The target is a putative galactitol-specific IIB component of a phosphotransferase system (PTS), from the Terrabacteria group. The site spans several of its loops and the neighbouring helices and strands.

Target sequence: MKKCKILCVCGSGTVSSAMVAGKITEQLNERGWEVHAVETSPNGVETALSGDTYDLIACVSPVYQDFGIPKVNAVGMLTGMSENQVIEECLKILDNK

Starting design, an 84-residue minibinder: SLAKRRRMLMLVRDLEDEVMFELEDQVERRGGSFRFTDEEILKILRNYFNYFVEYFRRKGFSEEEIEEMYRRLVRRVLNRYRNR

Folding the sequences together gives this model.
Amino acid sequence: MKKCKILCVCGSGTVSSAMVAGKITEQLNERGWEVHAVETSPNGVETALSGDTYDLIACVSPVYQDFGIPKVNAVGMLTGMSENQVIEECLKILDNK
Amino acid sequence: SLAKRRRMLMLVRDLEDEVMFELEDQVERRGGSFRFTDEEILKILRNYFNYFVEYFRRKGFSEEEIEEMYRRLVRRVLNRYRNR
Repeated sequence: MKKCKILCVCGSGTVSSAMVAGKITEQLNERGWEVHAVETSPNGVETALSGDTYDLIACVSPVYQDFGIPKVNAVGMLTGMSENQVIEECLKILDNK
Repeated sequence: SLAKRRRMLMLVRDLEDEVMFELEDQVERRGGSFRFTDEEILKILRNYFNYFVEYFRRKGFSEEEIEEMYRRLVRRVLNRYRNR
């Protein structure tokens, strides 16, 4: 099974990053990816990236700074209108790593 | 209490910001002239909010408070979307 590491980012006061991480993990597992998901706030992104290597950033809150790591708007996992779009973007990134 | 109400209002604001991030992204992806109708936004908000209801129960919000959170979210998102 292929392995990936994903940084999930949401603002304080919500549980959205955990929900997004769980939903993305489930769908990527079905496609043969073992997922290690880490959650952080927007202010914690730089610190998280300095401490480990990530394949993509799943954004539930905007991450405006370019850290050289692909970003995906992941709110569509919770709205229901763009789940397939989110997963296809993740797969495109992961298949080219 | 005042602290609980402040937490409720902050949670609503956080949910508004997340949904707006998705709506604006989808408008951009579909072409800048695309516009969601109010009915489409209401459907999106209902689906989205449902993910958080059990979490809010666990945080100690009553069914009445959770319904108030939903009404506030709808009002804030519709107003913000119309004024973008």

The binder's first helix lies along the target's Gly13 to Ser16, Cys59 to Pro62, and Asn73 to Glu89. Its second helix meets target residues including Val15, Met19, Leu78 and Thr79. All structures and outcomes here are computed, so every statement about binding is a prediction from a modelled interface. Each trial alters the best design so far, called the reference.

What does R29S, in the binder's first helix, do to the starting design? The result is expected to be a much weaker binder. Arginine rests against the target's Gln85 and forms a salt bridge with Glu89, whereas serine keeps no steady contact. It probably lacks both the reach and the charge.

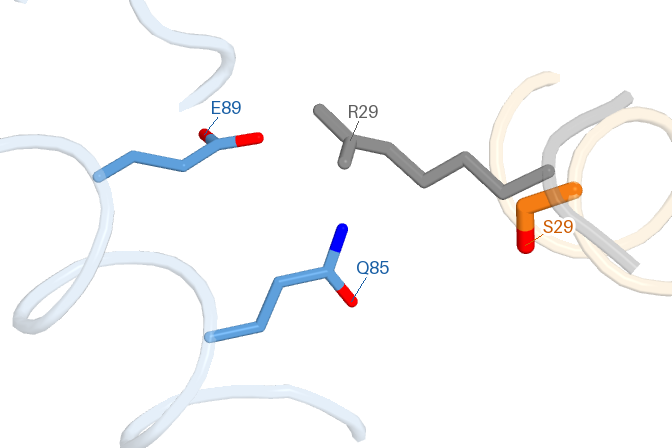
R29S beside the target's Gln85 and Glu89, with the old side chain gray, the new one orange and target residues blue. These views use one predicted model apiece and draw its polar contacts as dashes; only those that persist from model to model count as bonds in the text.

How does I44V, in the second helix, fare? Predicted binding is about the same, and the reference stays. Valine is one carbon smaller than isoleucine but still meets the target's Thr79 and Met81, so that carbon seems dispensable.

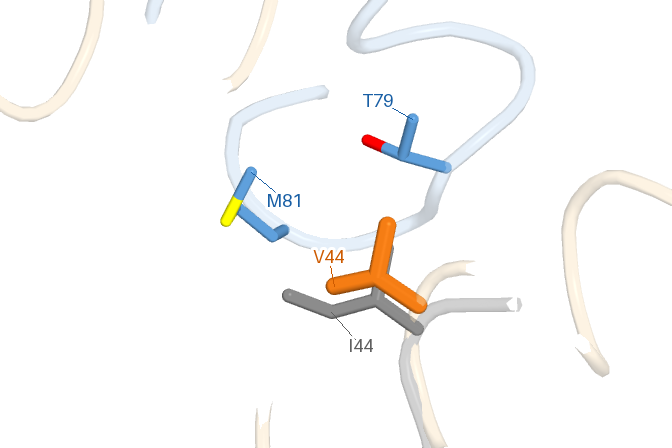
I44V with the target's Thr79 and Met81.

What follows from F21W in the first helix? A far weaker binder is expected. Tryptophan touches the same target residues as phenylalanine: Cys59, Val60, Ser61, Pro62, Asn73 and Val75. However, the backbone hydrogen bond to Asn73 disappears, as does the packing of binder Asp25 against it. The larger ring may push this stretch of helix out of place.

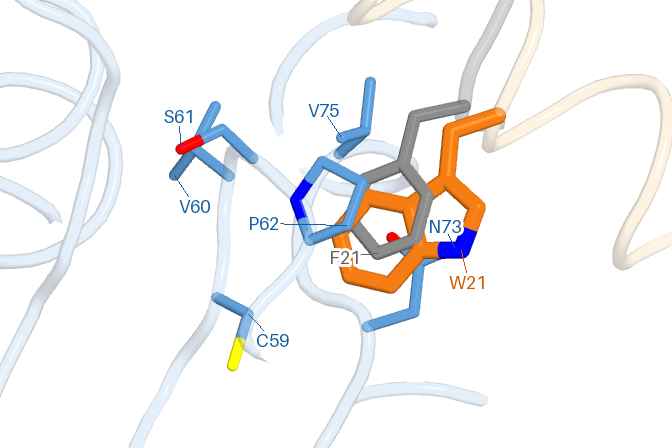
F21W with the target's Cys59 to Pro62, Asn73 and Val75.

What about D14E and Y51H, one in each helix? This design is expected to be a stronger binder and becomes the reference. Binder residue 14 trades packing on the target's Thr14 for a glancing contact with Gly11 and Ser12. At 51, tyrosine's contacts with target Lys23, including a hydrogen bond, are lost. Histidine keeps the packing on Leu78, adds Met19 and hydrogen-bonds to the Leu78 backbone. The smaller polar ring may fit better, though this trial cannot separate the two substitutions.

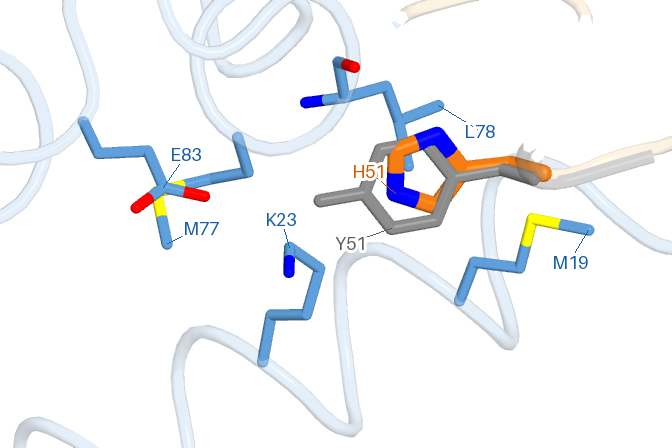
Y51H with target residues including Met19, Lys23 and Leu78.

Where does D25Y, in the first helix, leave the design? It is expected to be a weaker binder and is set aside. Tyrosine still lies against the target's Asn73 but exchanges aspartate's hydrogen bond to it for one to Glu89. The bulky ring may suit this polar spot less well.

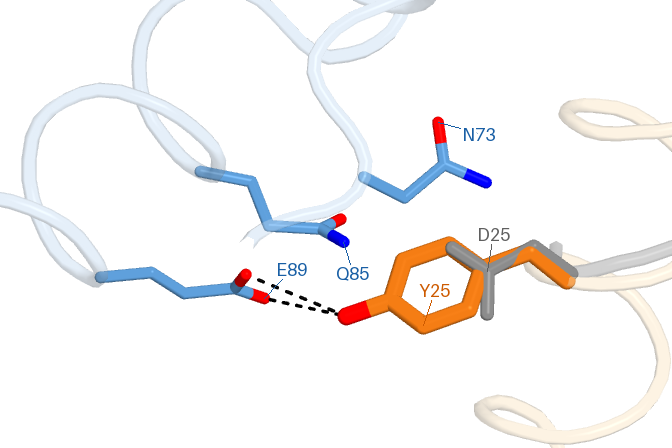
D25Y with the target's Asn73, Gln85 and Glu89.

What happens with F21L in the first helix and Y55T in the second? We expect a much weaker binder. Leucine loses the target's Val60 and Ser61 and the backbone bond to Asn73, while threonine keeps tyrosine's contact with Val15. Binder Glu14 gains packing on target Gly11. An underfilled site at 21 is the likelier cause, though neither substitution is tested alone.

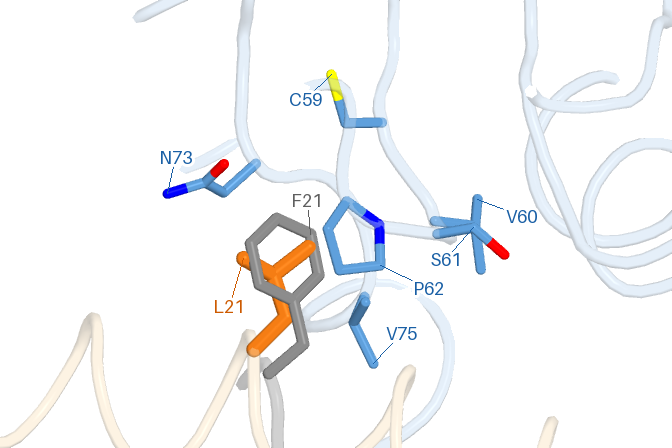
F21L with the target's Cys59 to Pro62, Asn73 and Val75.

How do E18Q and Q26K, both in the first helix, compare with the reference? Together they are expected to make a far weaker binder. Gln18 retains the hydrogen bond to target Ser16 and the packing on Val60, and Lys26 still meets target Met81. Elsewhere, binder Asp25 loses its bond to target Asn73, and binder His51 leaves target Met19. These changes hardly explain so large a drop. Removing a negative charge and adding a positive one may matter.

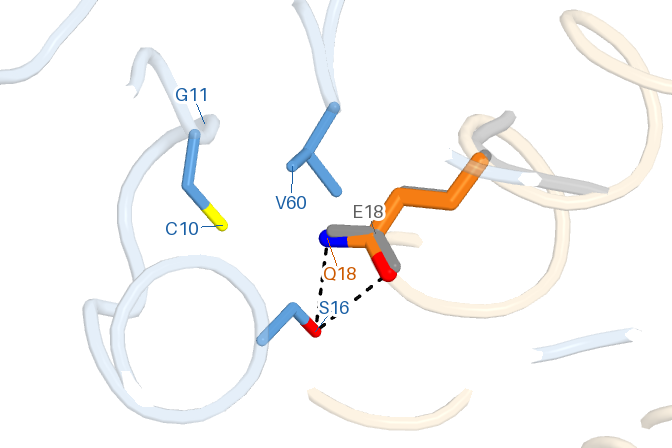
E18Q with the target's Cys10, Gly11, Ser16 and Val60.

What comes of E22F, midway along the first helix? It is expected to give a stronger binder, and it joins Glu14 and His51 in the reference. Glutamate's hydrogen bonds to the target's Thr79 and Ser82 go, but phenylalanine covers Val75, Gly76, Thr79, Met81 and Ser82. This fairly nonpolar patch probably suits a ring better than a charge. Nearby, binder Gln26 leaves target Met81 to hydrogen-bond with Gln85, binder Asp25 loses its bond to target Asn73, and binder Tyr48 leaves target Thr79.

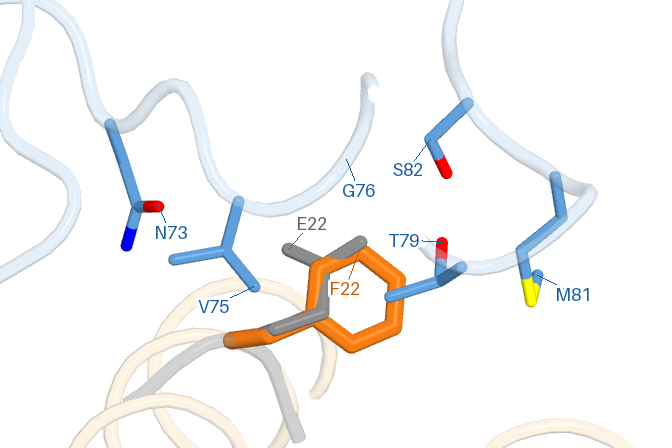
E22F with target residues including Val75, Gly76, Thr79, Met81 and Ser82.

What if the first helix takes L11E and the second F52D? A weaker binder is expected. Glu11 only brushes the target's Gly13 and Thr14, where leucine sat against Gly13. Asp52 replaces packing on target Ser16 and Met19 with hydrogen bonds to Ser16 and the backbone of Val15 and Ser16. Binder Tyr55 gains contacts with target Gly13 and Thr14, but binder Glu14 and Glu18 lose their hydrogen bonds to the target. Aspartate may be displacing Glu18 as the partner of Ser16, although either substitution could contribute.

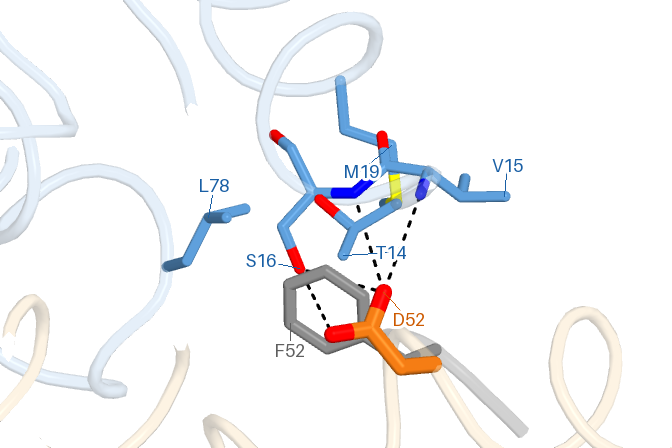
F52D with target residues including Val15, Ser16 and Met19.

How do E14L and F21Q play out in the first helix? The pair is expected to be a much weaker binder. In the current reference, Glu14 hydrogen-bonds to the backbone of target Gly13, while leucine merely grazes Gly11. Gln21 keeps the target's Pro62 and Asn73 and bonds to the Val60 backbone, but gives up packing on Cys59, Val60, Ser61 and Val75. Binder Leu11 leaves target Gly13, and binder Glu18 swaps its bond with target Thr14 for Ser61. Losing the ring probably matters most, given the other results at 21.

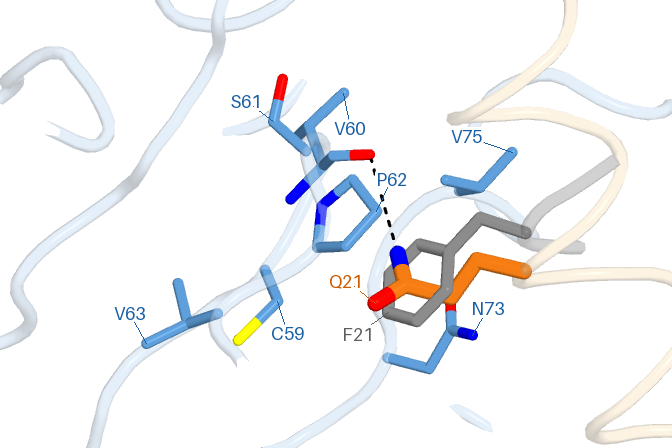
F21Q with target residues including Cys59 to Pro62, Asn73 and Val75.

What is the effect of N47M in the second helix? No real change in binding is expected, so asparagine stays. It hydrogen-bonds to the backbone of target Thr79 and rests on Gly80, whereas methionine only skims Leu78 to Gly80. That bond apparently adds little.

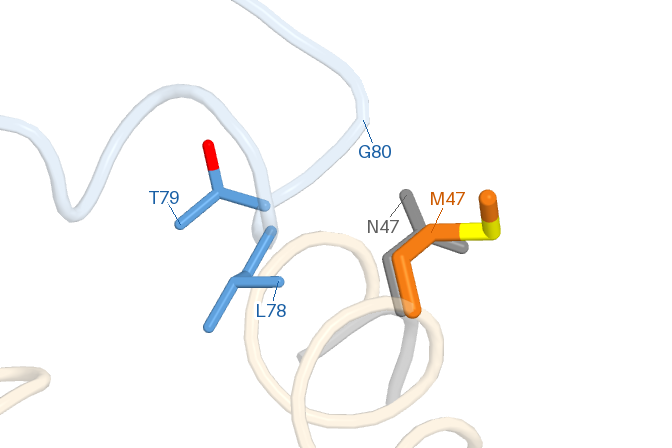
N47M with the target's Leu78, Thr79 and Gly80.

What about L11M with E14Y, early in the first helix? This is expected to be a comparable binder and is not kept. Methionine loosens leucine's contact with target Gly13, and tyrosine trades glutamate's bond to Gly13 for packing on Thr14. This edge seems to accept several arrangements.

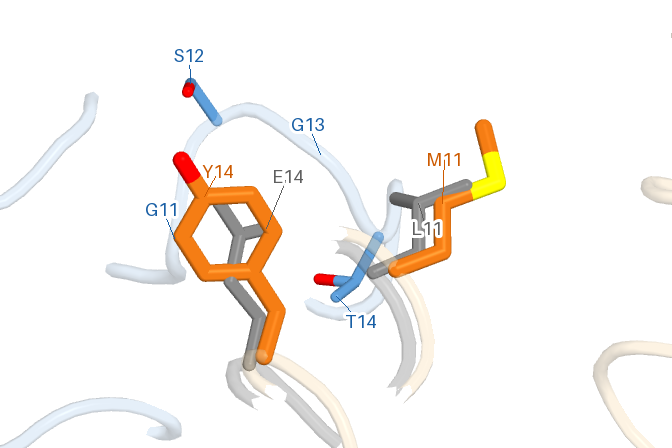
L11M and E14Y with the target's Gly11 to Thr14.

How does the second helix take E54G? Expected binding is essentially unchanged, and the reference stands. Neither residue holds a steady target contact, which probably explains it, although glycine generally makes helices less stable.

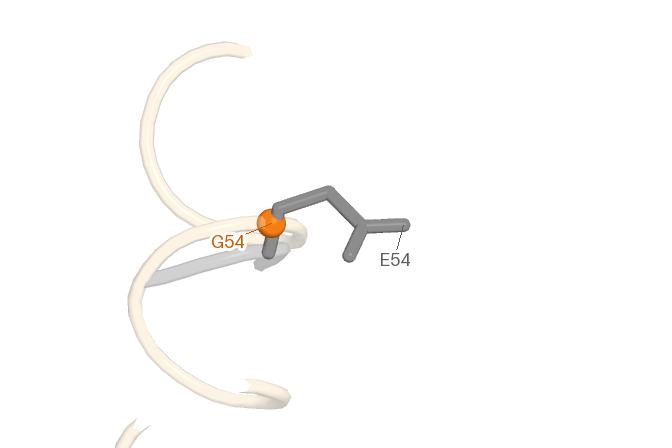
E54G, with no target residue close enough to be drawn.

What do F22I and R29N do in the first helix? They are expected to yield a weaker binder. Isoleucine keeps the target's Val75, Gly76 and Thr79 and adds Asn73, but misses Met81 and Ser82. Asn29 loses both target Gln85 and the Glu89 salt bridge. Binder Tyr48 gains a backbone bond to target Leu78, while binder Glu14 and His51 lose their bonds to the target backbone. Given R29S, the missing arginine could be reason enough, so isoleucine's share is uncertain.

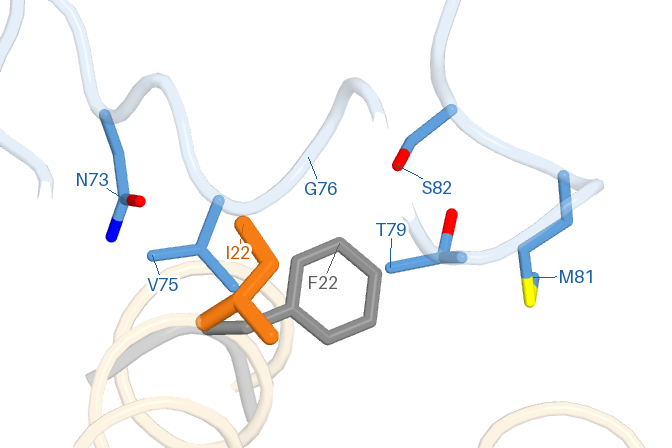
F22I with target residues including Val75, Gly76, Thr79, Met81 and Ser82.

And L11K, alone in the first helix? We expect about as strong a binder, and leucine remains. Lysine makes no steady target contact, which suggests that leucine's packing on target Gly13 is worth little.

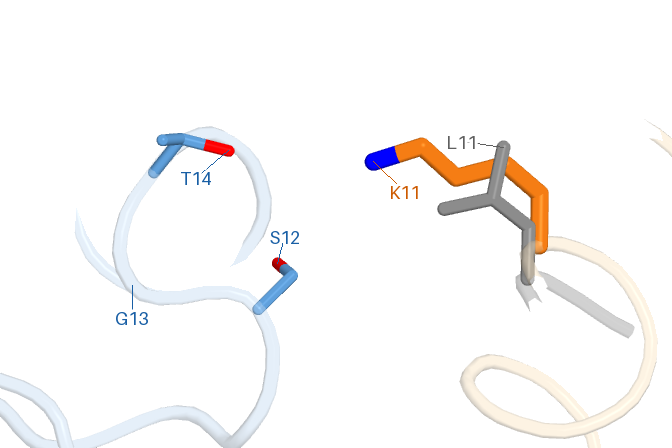
L11K with the target's Ser12, Gly13 and Thr14.

What results from L11Y in the first helix with Y55E in the second? Binding is expected to be similar, so neither is adopted. Tyr11 takes over the contact with target Gly13, and Glu55 the contact with target Val15. Position 55 apparently does not need a ring for that.

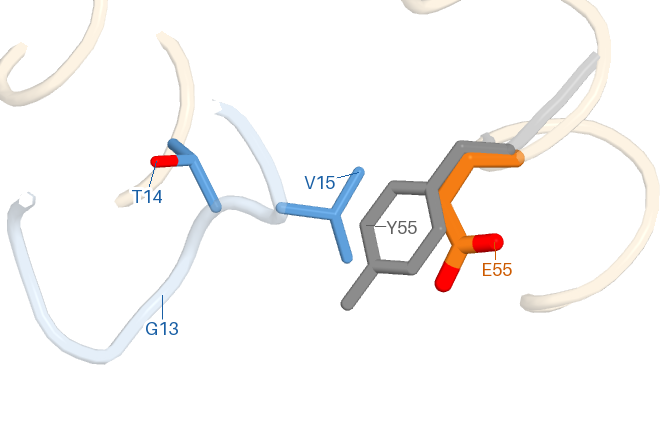
Y55E with the target's Gly13, Thr14 and Val15.

What does E14D, restoring the first helix's original residue, do? It is expected to leave binding about level, and glutamate is retained. The shorter aspartate loses the bond to target Gly13 and only brushes Gly11 and Ser12. This points to Y51H as the source of the earlier paired gain, though Phe22 has since changed the background.

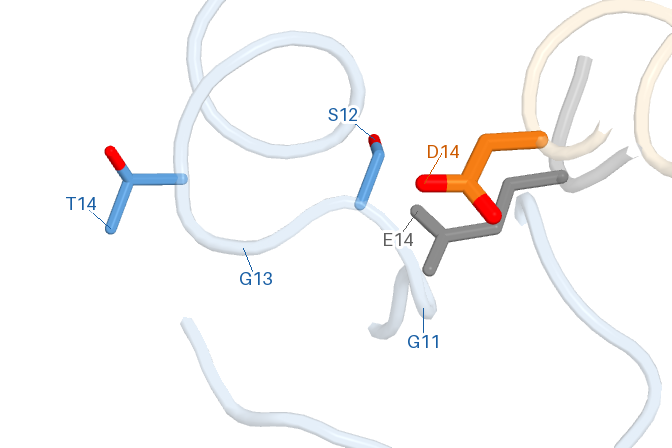
E14D with the target's Gly11 to Thr14.

The best design overall carries D14E, E22F and Y51H. It is expected to be a stronger binder than the start, and its interface is predicted with confidence.

Final design: SLAKRRRMLMLVRELEDEVMFFLEDQVERRGGSFRFTDEEILKILRNYFNHFVEYFRRKGFSEEEIEEMYRRLVRRVLNRYRNR

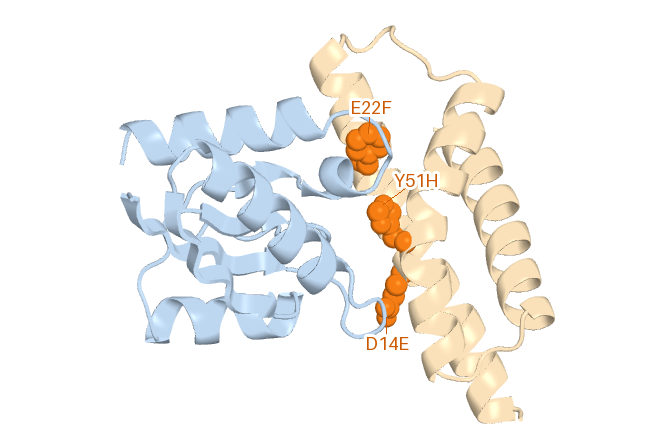
The final complex, with the target pale blue, the binder pale orange and side chains that differ from the start as orange spheres.

What, then, does this target want? The predictions favor phenylalanine at binder position 21, against the target's Cys59 to Pro62, Asn73 and Val75; every design with a larger, smaller or polar replacement fares far worse. They favor a second phenylalanine at 22, over the target's Val75 to Ser82 patch, and arginine at 29, long and positive enough to pair with target Glu89. Histidine probably suits 51, where it reaches the backbone of target Leu78.

On the less certain evidence of paired substitutions, they also favor keeping the binder's Glu18, Gln26 and Phe52. Binder positions 11, 14, 44, 47, 54 and 55 look more tolerant. The changes to avoid are shortening 29, putting tyrosine at 25 and, probably, trading the packing at 21 or 52 for extra hydrogen bonds.